Side-chain edits to a minibinder against a bacterial CarD family regulator

The starting design is a 64-residue minibinder that sets its first and third helices against the strands of a bacterial CarD family transcriptional regulator.

Target sequence: MVFECGHKVVHKTHGVGEIQGTEILELGGHQQDYYILKIISTGLKVRFPKQSSQQIVRSLVSELEINKIFEIISSPAKSYSMVWNRRKKEFNEKINSGSIFEIAEVYRDLKNKTDGKELSFGEKEMMEKAKARLVSEIAAARSVSDDEISGLIDETKVS

Starting binder: QNIPAYDDAEGIKAMYKFVLEGRKQGKSKKQIRKELIELLRKNGYDYVVDIYIDEAFKIVFENN

Predicted structure:
Amino acid sequence: MVFECGHKVVHKTHGVGEIQGTEILELGGHQQDYYILKIISTGLKVRFPKQSSQQIVRSLVSELEINKIFEIISSPAKSYSMVWNRRKKEFNEKINSGSIFEIAEVYRDLKNKTDGKELSFGEKEMMEKAKARLVSEIAAARSVSDDEISGLIDETKVS
Amino acid sequence: QNIPAYDDAEGIKAMYKFVLEGRKQGKSKKQIRKELIELLRKNGYDYVVDIYIDEAFKIVFENN
């Protein structure tokens, strides 16, 4: 894959970023070529190896994929009997999986929880992390504000 | 202490140096990787993309 400056991609763990250029790093007498990616949400500049780009970044979501995201978040939450520590591990793995659909499932399962209990601090933090990833990716793909997408997600009801 | 991010230039160099130093001390790859992951987590990097760690190991163990 070859990326040009200004190209937006999704980093597996950092989310949406914009390609700024390339950099060669010398590591023990070996030159390694890296893309420089500016993470939109944080402004951080991170690097990923040019040769391993496919394992670290993916394209912005298409409109078809966005439709699937909204189908997922409007579906009923899955019921879990696991204790929080095991659920938290599973949810963190899904958020860091590189799959936006798995991130949508985490959001769904926390937002549409049917057990009548309020979310704990840990659950709320996880839900907001998942939401932030959904918002930033959809907003970038549609070239609209995060607030617009956040509102659309908040208005989405279980059907 | 401010520790560089694992995927900025200083962090990438630091991971390489860490793996190289572990090799010089005679540690196994498994031990070095475990220690590196623990160091990254202590510095706030709860989720590390394995490819960055694998790159450091490749440079230290496959190019020497």

Every structure and outcome here is a computed view of the interface, and none comes from a lab measurement.

On binder helix 1, Ala9, Ile12, Lys13 and Tyr16 cover the patch around target Leu25 and Leu27. On helix 3, Tyr52 lies against target Arg47, Phe48 and Ile56, while Ile59 meets target Leu27 and Gln32. In the binder's loops, Asp7 pairs backbone to backbone with target Arg47, and Tyr47 reaches Asn92 and Asn96 on a target helix.

1. When lysine in place of Tyr52 is modeled, the complex is destabilized relative to the start. The tyrosine hydrogen-bonds to the backbone of target Arg47 and rests its ring among Arg47, Phe48 and Ile56. With lysine, the binder cannot be placed reliably. A flexible, charged chain probably makes a poor substitute for a ring on this partly nonpolar surface, and Tyr52 stays.

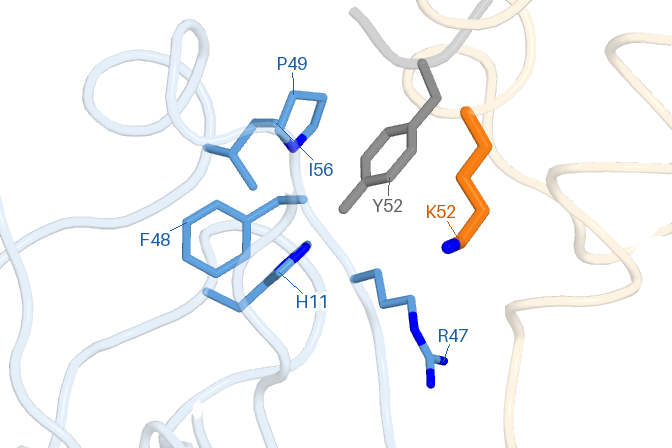
Lysine (orange) in place of binder Tyr52 (gray), with target His11, Arg47, Phe48, Pro49 and Ile56 in blue. These views use one predicted model apiece and draw its polar contacts as dashes; the description keeps to bonds found in a majority of the models.

2. The predicted binding call for histidine in place of Glu55 is a gain. The glutamate, on helix 3, only grazes target Gln32, Tyr34 and Pro49. Histidine sits against Tyr34 and Pro49 and hydrogen-bonds to Tyr34, which suggests that a polar ring suits these cyclic side chains better than a carboxylate does. Elsewhere, binder Tyr47 picks up target Lys12, and binder Ile12 lets go of target Leu27 and Arg47. His55 is carried forward.

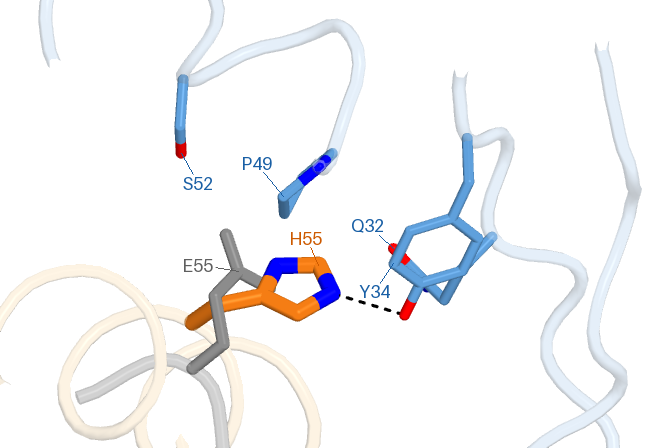
Histidine in place of Glu55, beside target Gln32, Tyr34, Pro49 and Ser52.

3. If the binder takes asparagine in place of Pro4, leucine in place of Ile12 and asparagine in place of Ile51, the complex is expected to form less readily. Loop position 4 loses its contact with target His14. Leu12 keeps target Leu25 and Tyr34 and adds Arg47, while Asn51 meets target Gln55 and Ile56 much as isoleucine does. Losing the rigid proline or putting an amide beside Ile56 could be the cost, but the edits cannot be separated. None is kept.

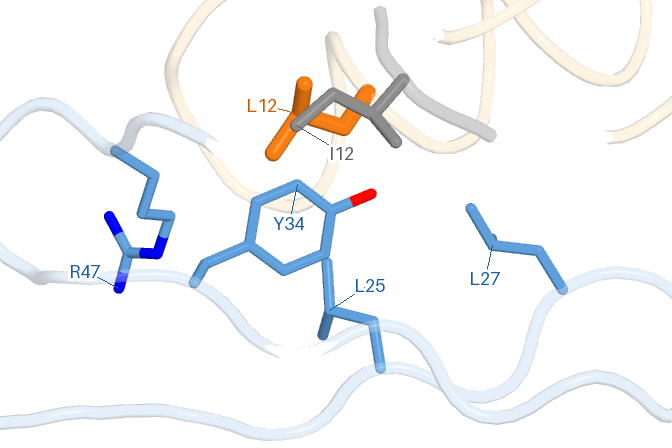
Leucine in place of Ile12, with target Leu25, Leu27, Tyr34 and Arg47.

4. In predicted binding, tyrosine in place of Lys58 falls behind the best design so far. This helix 3 lysine skims target Gln51, and the ring manages only glancing contact with Gln32 and Gln51. Meanwhile binder Tyr47 loses target Lys12, and binder Tyr52 loses target Pro49. Those losses may outweigh the little the ring adds, and the lysine remains.

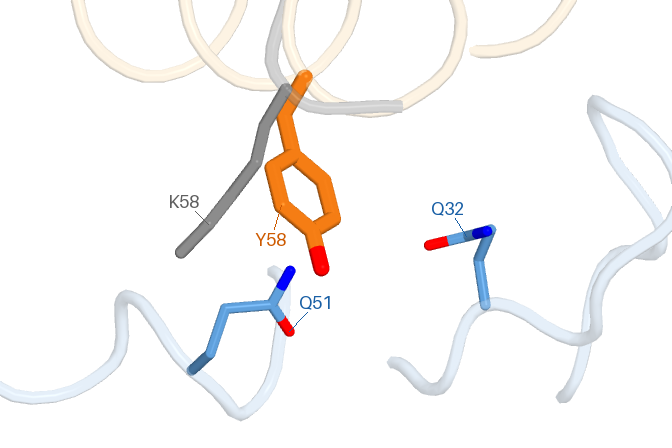
Tyrosine in place of Lys58, near target Gln32 and Gln51.

5. When serine in place of Asp8, proline in place of Val49 and leucine in place of Asn63 are modeled together, the complex is stabilized. Ser8 gives up a salt bridge to target Arg47. Binder Pro49 settles against target Thr13 and Ile56, where the valine has no consistent contact at this stage, and may also stiffen the loop before helix 3. Leu63 keeps the packing and backbone hydrogen bond with target His30. Binder Tyr6 also gains a hydrogen bond to target Thr13. All three edits go forward, with the credit undivided.

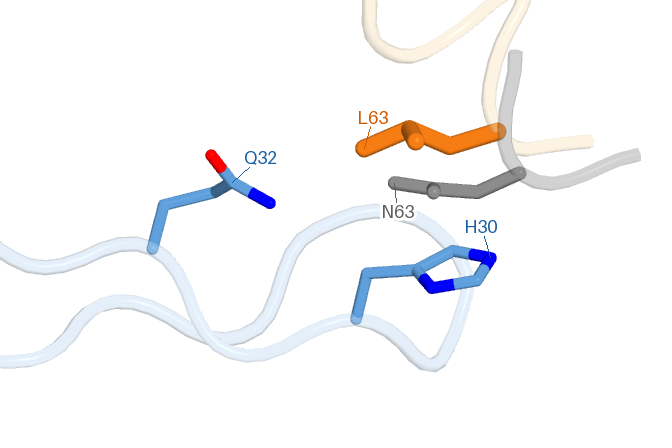
Leucine in place of Asn63, next to target His30 and Gln32.

6. The computed call for tyrosine in place of Lys58, now on the updated binder, is essentially no change. Here the lysine hydrogen-bonds to target Gln51, which tyrosine only brushes, and binder Tyr47 loses target Glu93 after the swap. The contacts do not explain why the edit is tolerated here and costly in step 4. Lys58 stays.

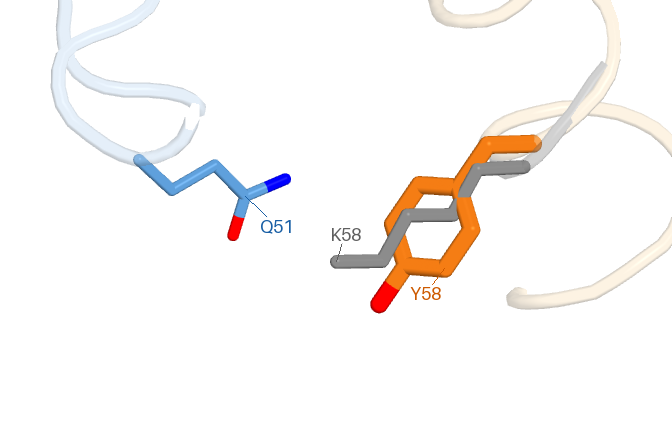
Tyrosine in place of Lys58, with target Gln51.

7. With aspartate in place of Asn64, the complex is predicted to form about as readily. Either residue at the binder's C-terminus hydrogen-bonds to target His30. The two are similar in size and shape, and the added charge seems to matter little. Asn64 is retained.

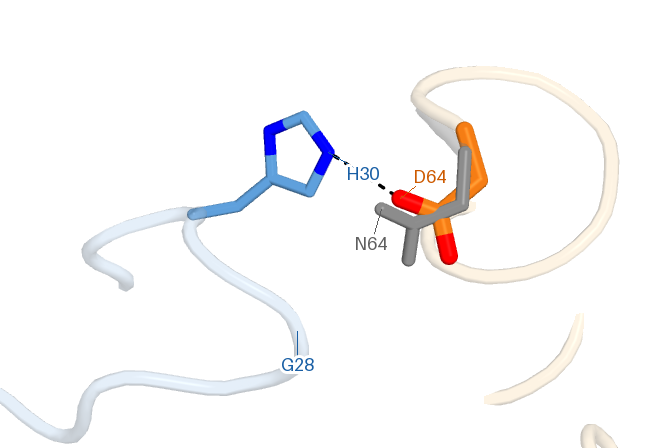
Aspartate in place of Asn64, near target Gly28 and His30.

8. For modeled binding, tryptophan in place of Ile59 is a large setback. Isoleucine fits against target Leu27 and Gln32, and tryptophan reaches His30 as well. However, binder Tyr16 loses its hydrogen bond to the backbone of target Gly28, binder Tyr52 loses its bond to target His11, and binder Ile12 comes off target Arg47. The bulky indole probably shifts both helices out of their seats. The edit is dropped.

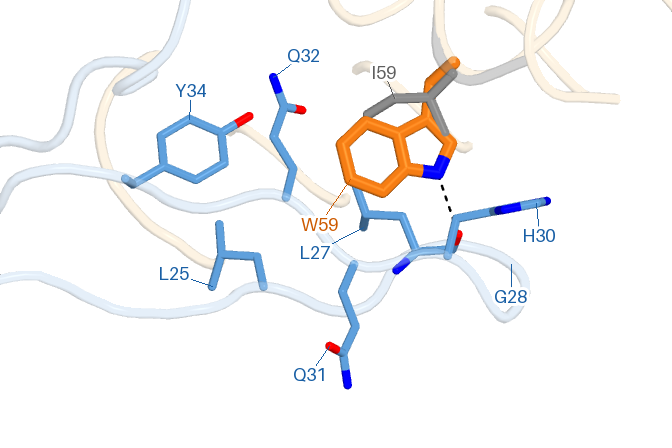
Tryptophan in place of Ile59, among target residues including Leu27, Gly28, His30 and Gln32.

9. Modeling valine in place of Tyr52 destabilizes the complex. Tyrosine hydrogen-bonds to target His11 and the Arg47 backbone while lying against Arg47, Phe48 and Ile56. Valine retains just a faint touch on Ile56. Being nonpolar is apparently not enough at a site that takes reach and a polar tip to fill. Tyr52 remains.

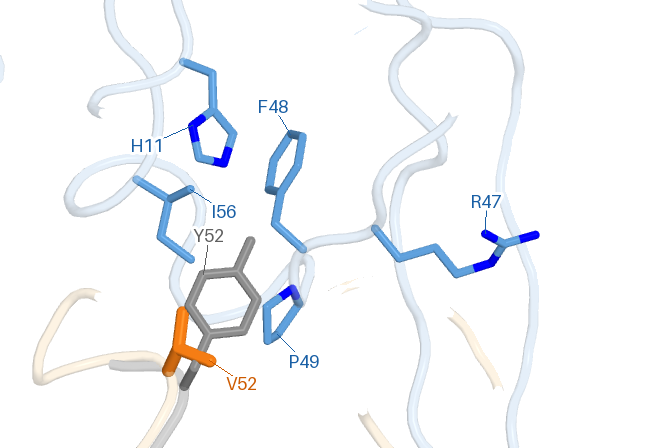
Valine in place of Tyr52, facing target His11, Arg47, Phe48 and Ile56.

10. The predicted call for methionine in place of Ser8, leucine in place of Lys13 and tyrosine in place of Ile51 is a heavy loss. Beforehand, Ser8 grazes target Arg47, Lys13 lies on target Leu27, and Ile51 meets target Ser52 and Gln55. The variant has no dependable bound position, so its contacts cannot be read. Crowding by the ring at 51 is one possibility, though either of the other edits could be responsible. All are discarded.

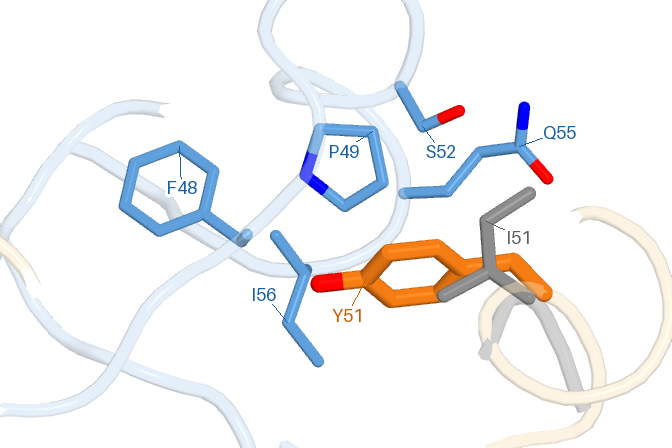
Tyrosine in place of Ile51, with the variant overlaid on the earlier design's pose near target Ser52, Gln55 and Ile56.

11. If the binder has alanine in place of Ile51, the complex is expected to form more readily. Isoleucine leans on polar target Ser52 and Gln55, whereas the alanine methyl meets nonpolar Ile56. A small side chain with a strong helical preference may let helix 3 sit more comfortably right beside binder Tyr52. Ala51 joins the best design so far.

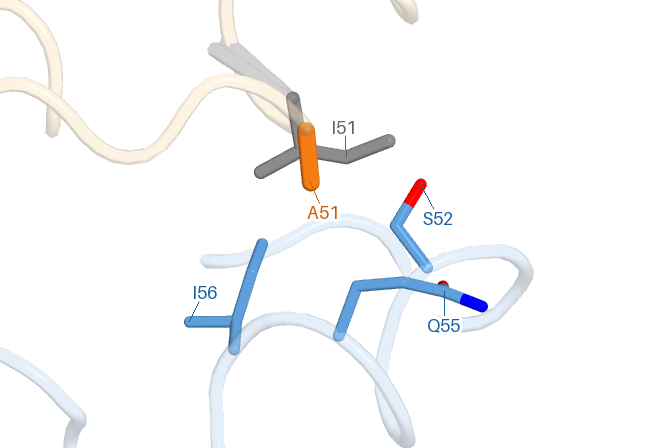
Alanine in place of Ile51, with target Ser52, Gln55 and Ile56.

12. In computed binding, tryptophan in place of His55 is a move backward. The indole keeps the contacts with target Gln32, Tyr34 and Pro49, including the hydrogen bond to Tyr34, and extends to Gln51. One helical turn away, though, binder Ile59 loses target Gln32. The larger ring seems to gain its room at a neighbor's expense, and His55 is kept.

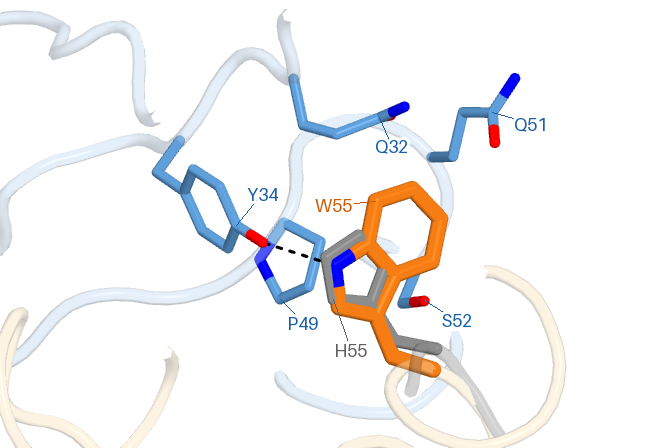
Tryptophan in place of His55, beside target Gln32, Tyr34, Pro49 and Gln51.

13. When phenylalanine in place of Tyr45 is modeled, the complex is practically unaffected. Neither ring makes lasting contact with the target from this loop, so removing the hydroxyl presumably takes nothing from the interface. The binder keeps Tyr45.

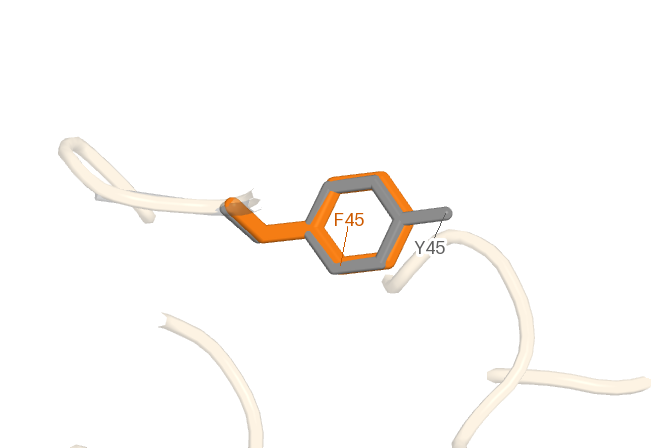
Phenylalanine in place of Tyr45, with no target residue near enough to draw.

14. The modeled call for phenylalanine in place of Tyr6, serine in place of Tyr52 and arginine in place of Asn64 is a large loss. Lacking a hydroxyl, Phe6 forfeits the hydrogen bond to target Thr13 and only skims His14. Ser52 loses the bonds to target His11 and Arg47 and scarcely reaches Ile56. Arg64 makes a backbone hydrogen bond with target His30. Steps 1 and 9 make position 52 the likeliest cause, but Phe6 may contribute. The set is dropped.

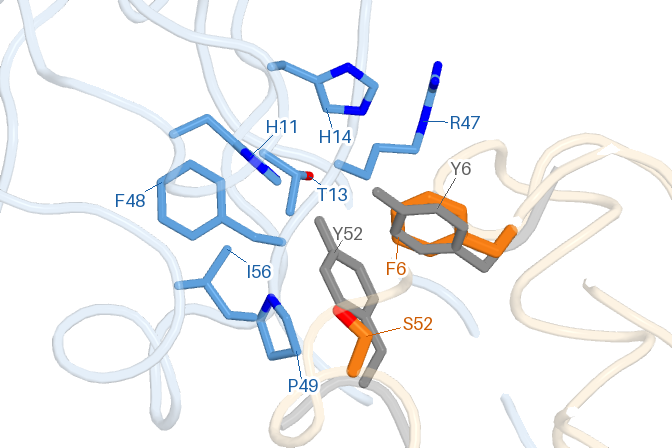
Serine in place of Tyr52 and phenylalanine in place of Tyr6, with target residues including His11, Thr13, His14, Arg47 and Ile56.

15. Given leucine in place of Ala5, asparagine in place of Tyr47 and tyrosine in place of Lys58, the complex is predicted to form less readily. Leu5 adds only light contact with target Leu44 and Val46. Tyr47 spans target Asn92, Glu93 and Asn96, but the shorter asparagine holds just Asn96. Tyr58 gives up the hydrogen bond to target Gln51. Since that edit alone is about neutral in step 6, suspicion leans toward position 47, without proof. Nothing is carried forward.

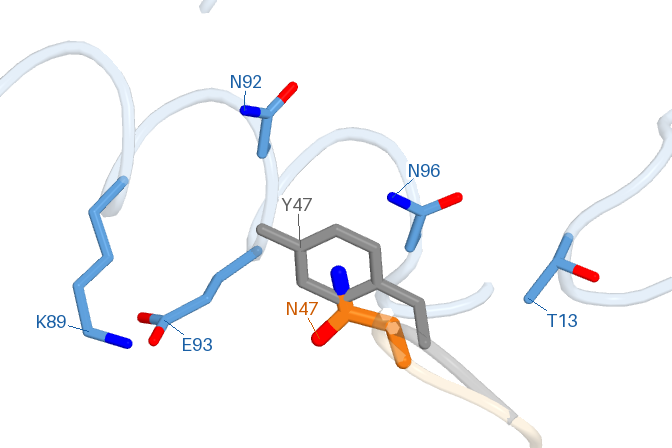
Asparagine in place of Tyr47, near target Lys89, Asn92, Glu93 and Asn96.

16. In predicted binding, the combination of threonine in place of Tyr47, glycine in place of His55 and tyrosine in place of Leu63 falls far below the best design so far. Thr47 reaches only target Asn96, and Gly55 leaves the patch at target Gln32, Tyr34 and Pro49 altogether. Tyr63 still touches target His30 but lacks the backbone hydrogen bond. The bonds from binder Tyr52 to target His11 and from binder Lys58 to target Gln51 also disappear. Glycine may loosen helix 3, although the damage could be shared among the edits, and none is kept.

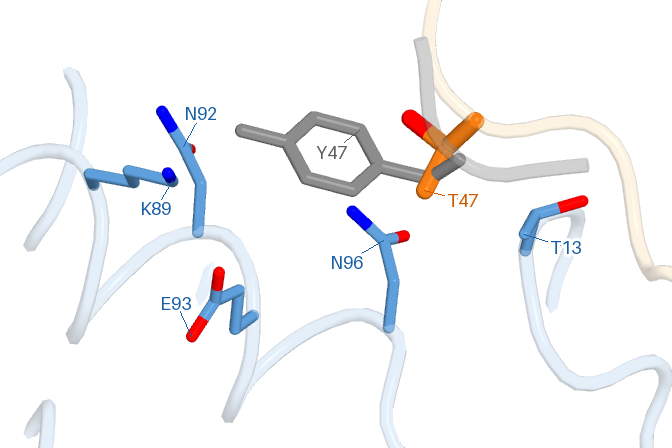
Threonine in place of Tyr47, near target Lys89, Asn92, Glu93 and Asn96.

The best design overall is the one from step 11, carrying Ser8, Pro49, Ala51, His55 and Leu63. It ranks far above the start in predicted binding, and its interface is modeled with confidence.

Final binder: QNIPAYDSAEGIKAMYKFVLEGRKQGKSKKQIRKELIELLRKNGYDYVPDAYIDHAFKIVFELN

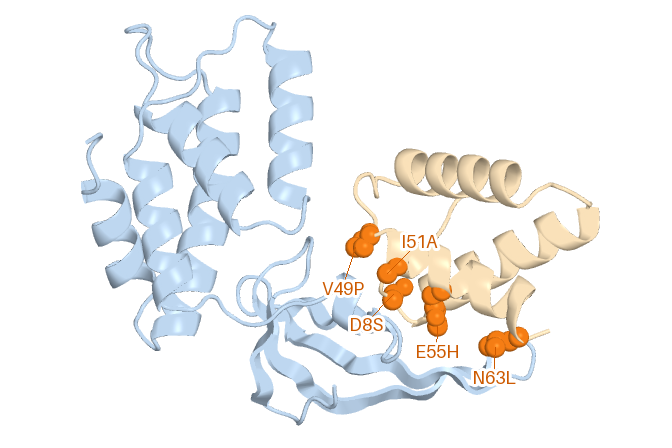
The whole final complex, with the target in pale blue, the binder in pale orange and side chains that differ from the start as orange spheres.

Against this target, the predictions favor a helix 3 with closely matched side-chain sizes. Binder position 52 wants tyrosine, whose ring covers target Arg47, Phe48 and Ile56 and which hydrogen-bonds to His11 and the Arg47 backbone. Position 55 does best with histidine, a compact polar ring against target Tyr34 and Pro49. Position 51 favors a small alanine by target Ile56, and position 59 a medium aliphatic side chain on target Leu27 and Gln32.

Around that core, the favored models keep helix 1 over target Leu25 and Leu27, and binder Tyr6 and Asp7 hydrogen-bonded to target Thr13 and His14. They also have tyrosine at binder position 47, proline at 49 and a backbone hydrogen bond from 63 to target His30, though no single edit tests these features. Binder positions 45 and 64 tolerate conservative swaps. The predictions argue against giving up the ring at 52 or fitting tryptophan into 55 or 59, where extra local contact comes with losses elsewhere, and they show no benefit from tyrosine at 58.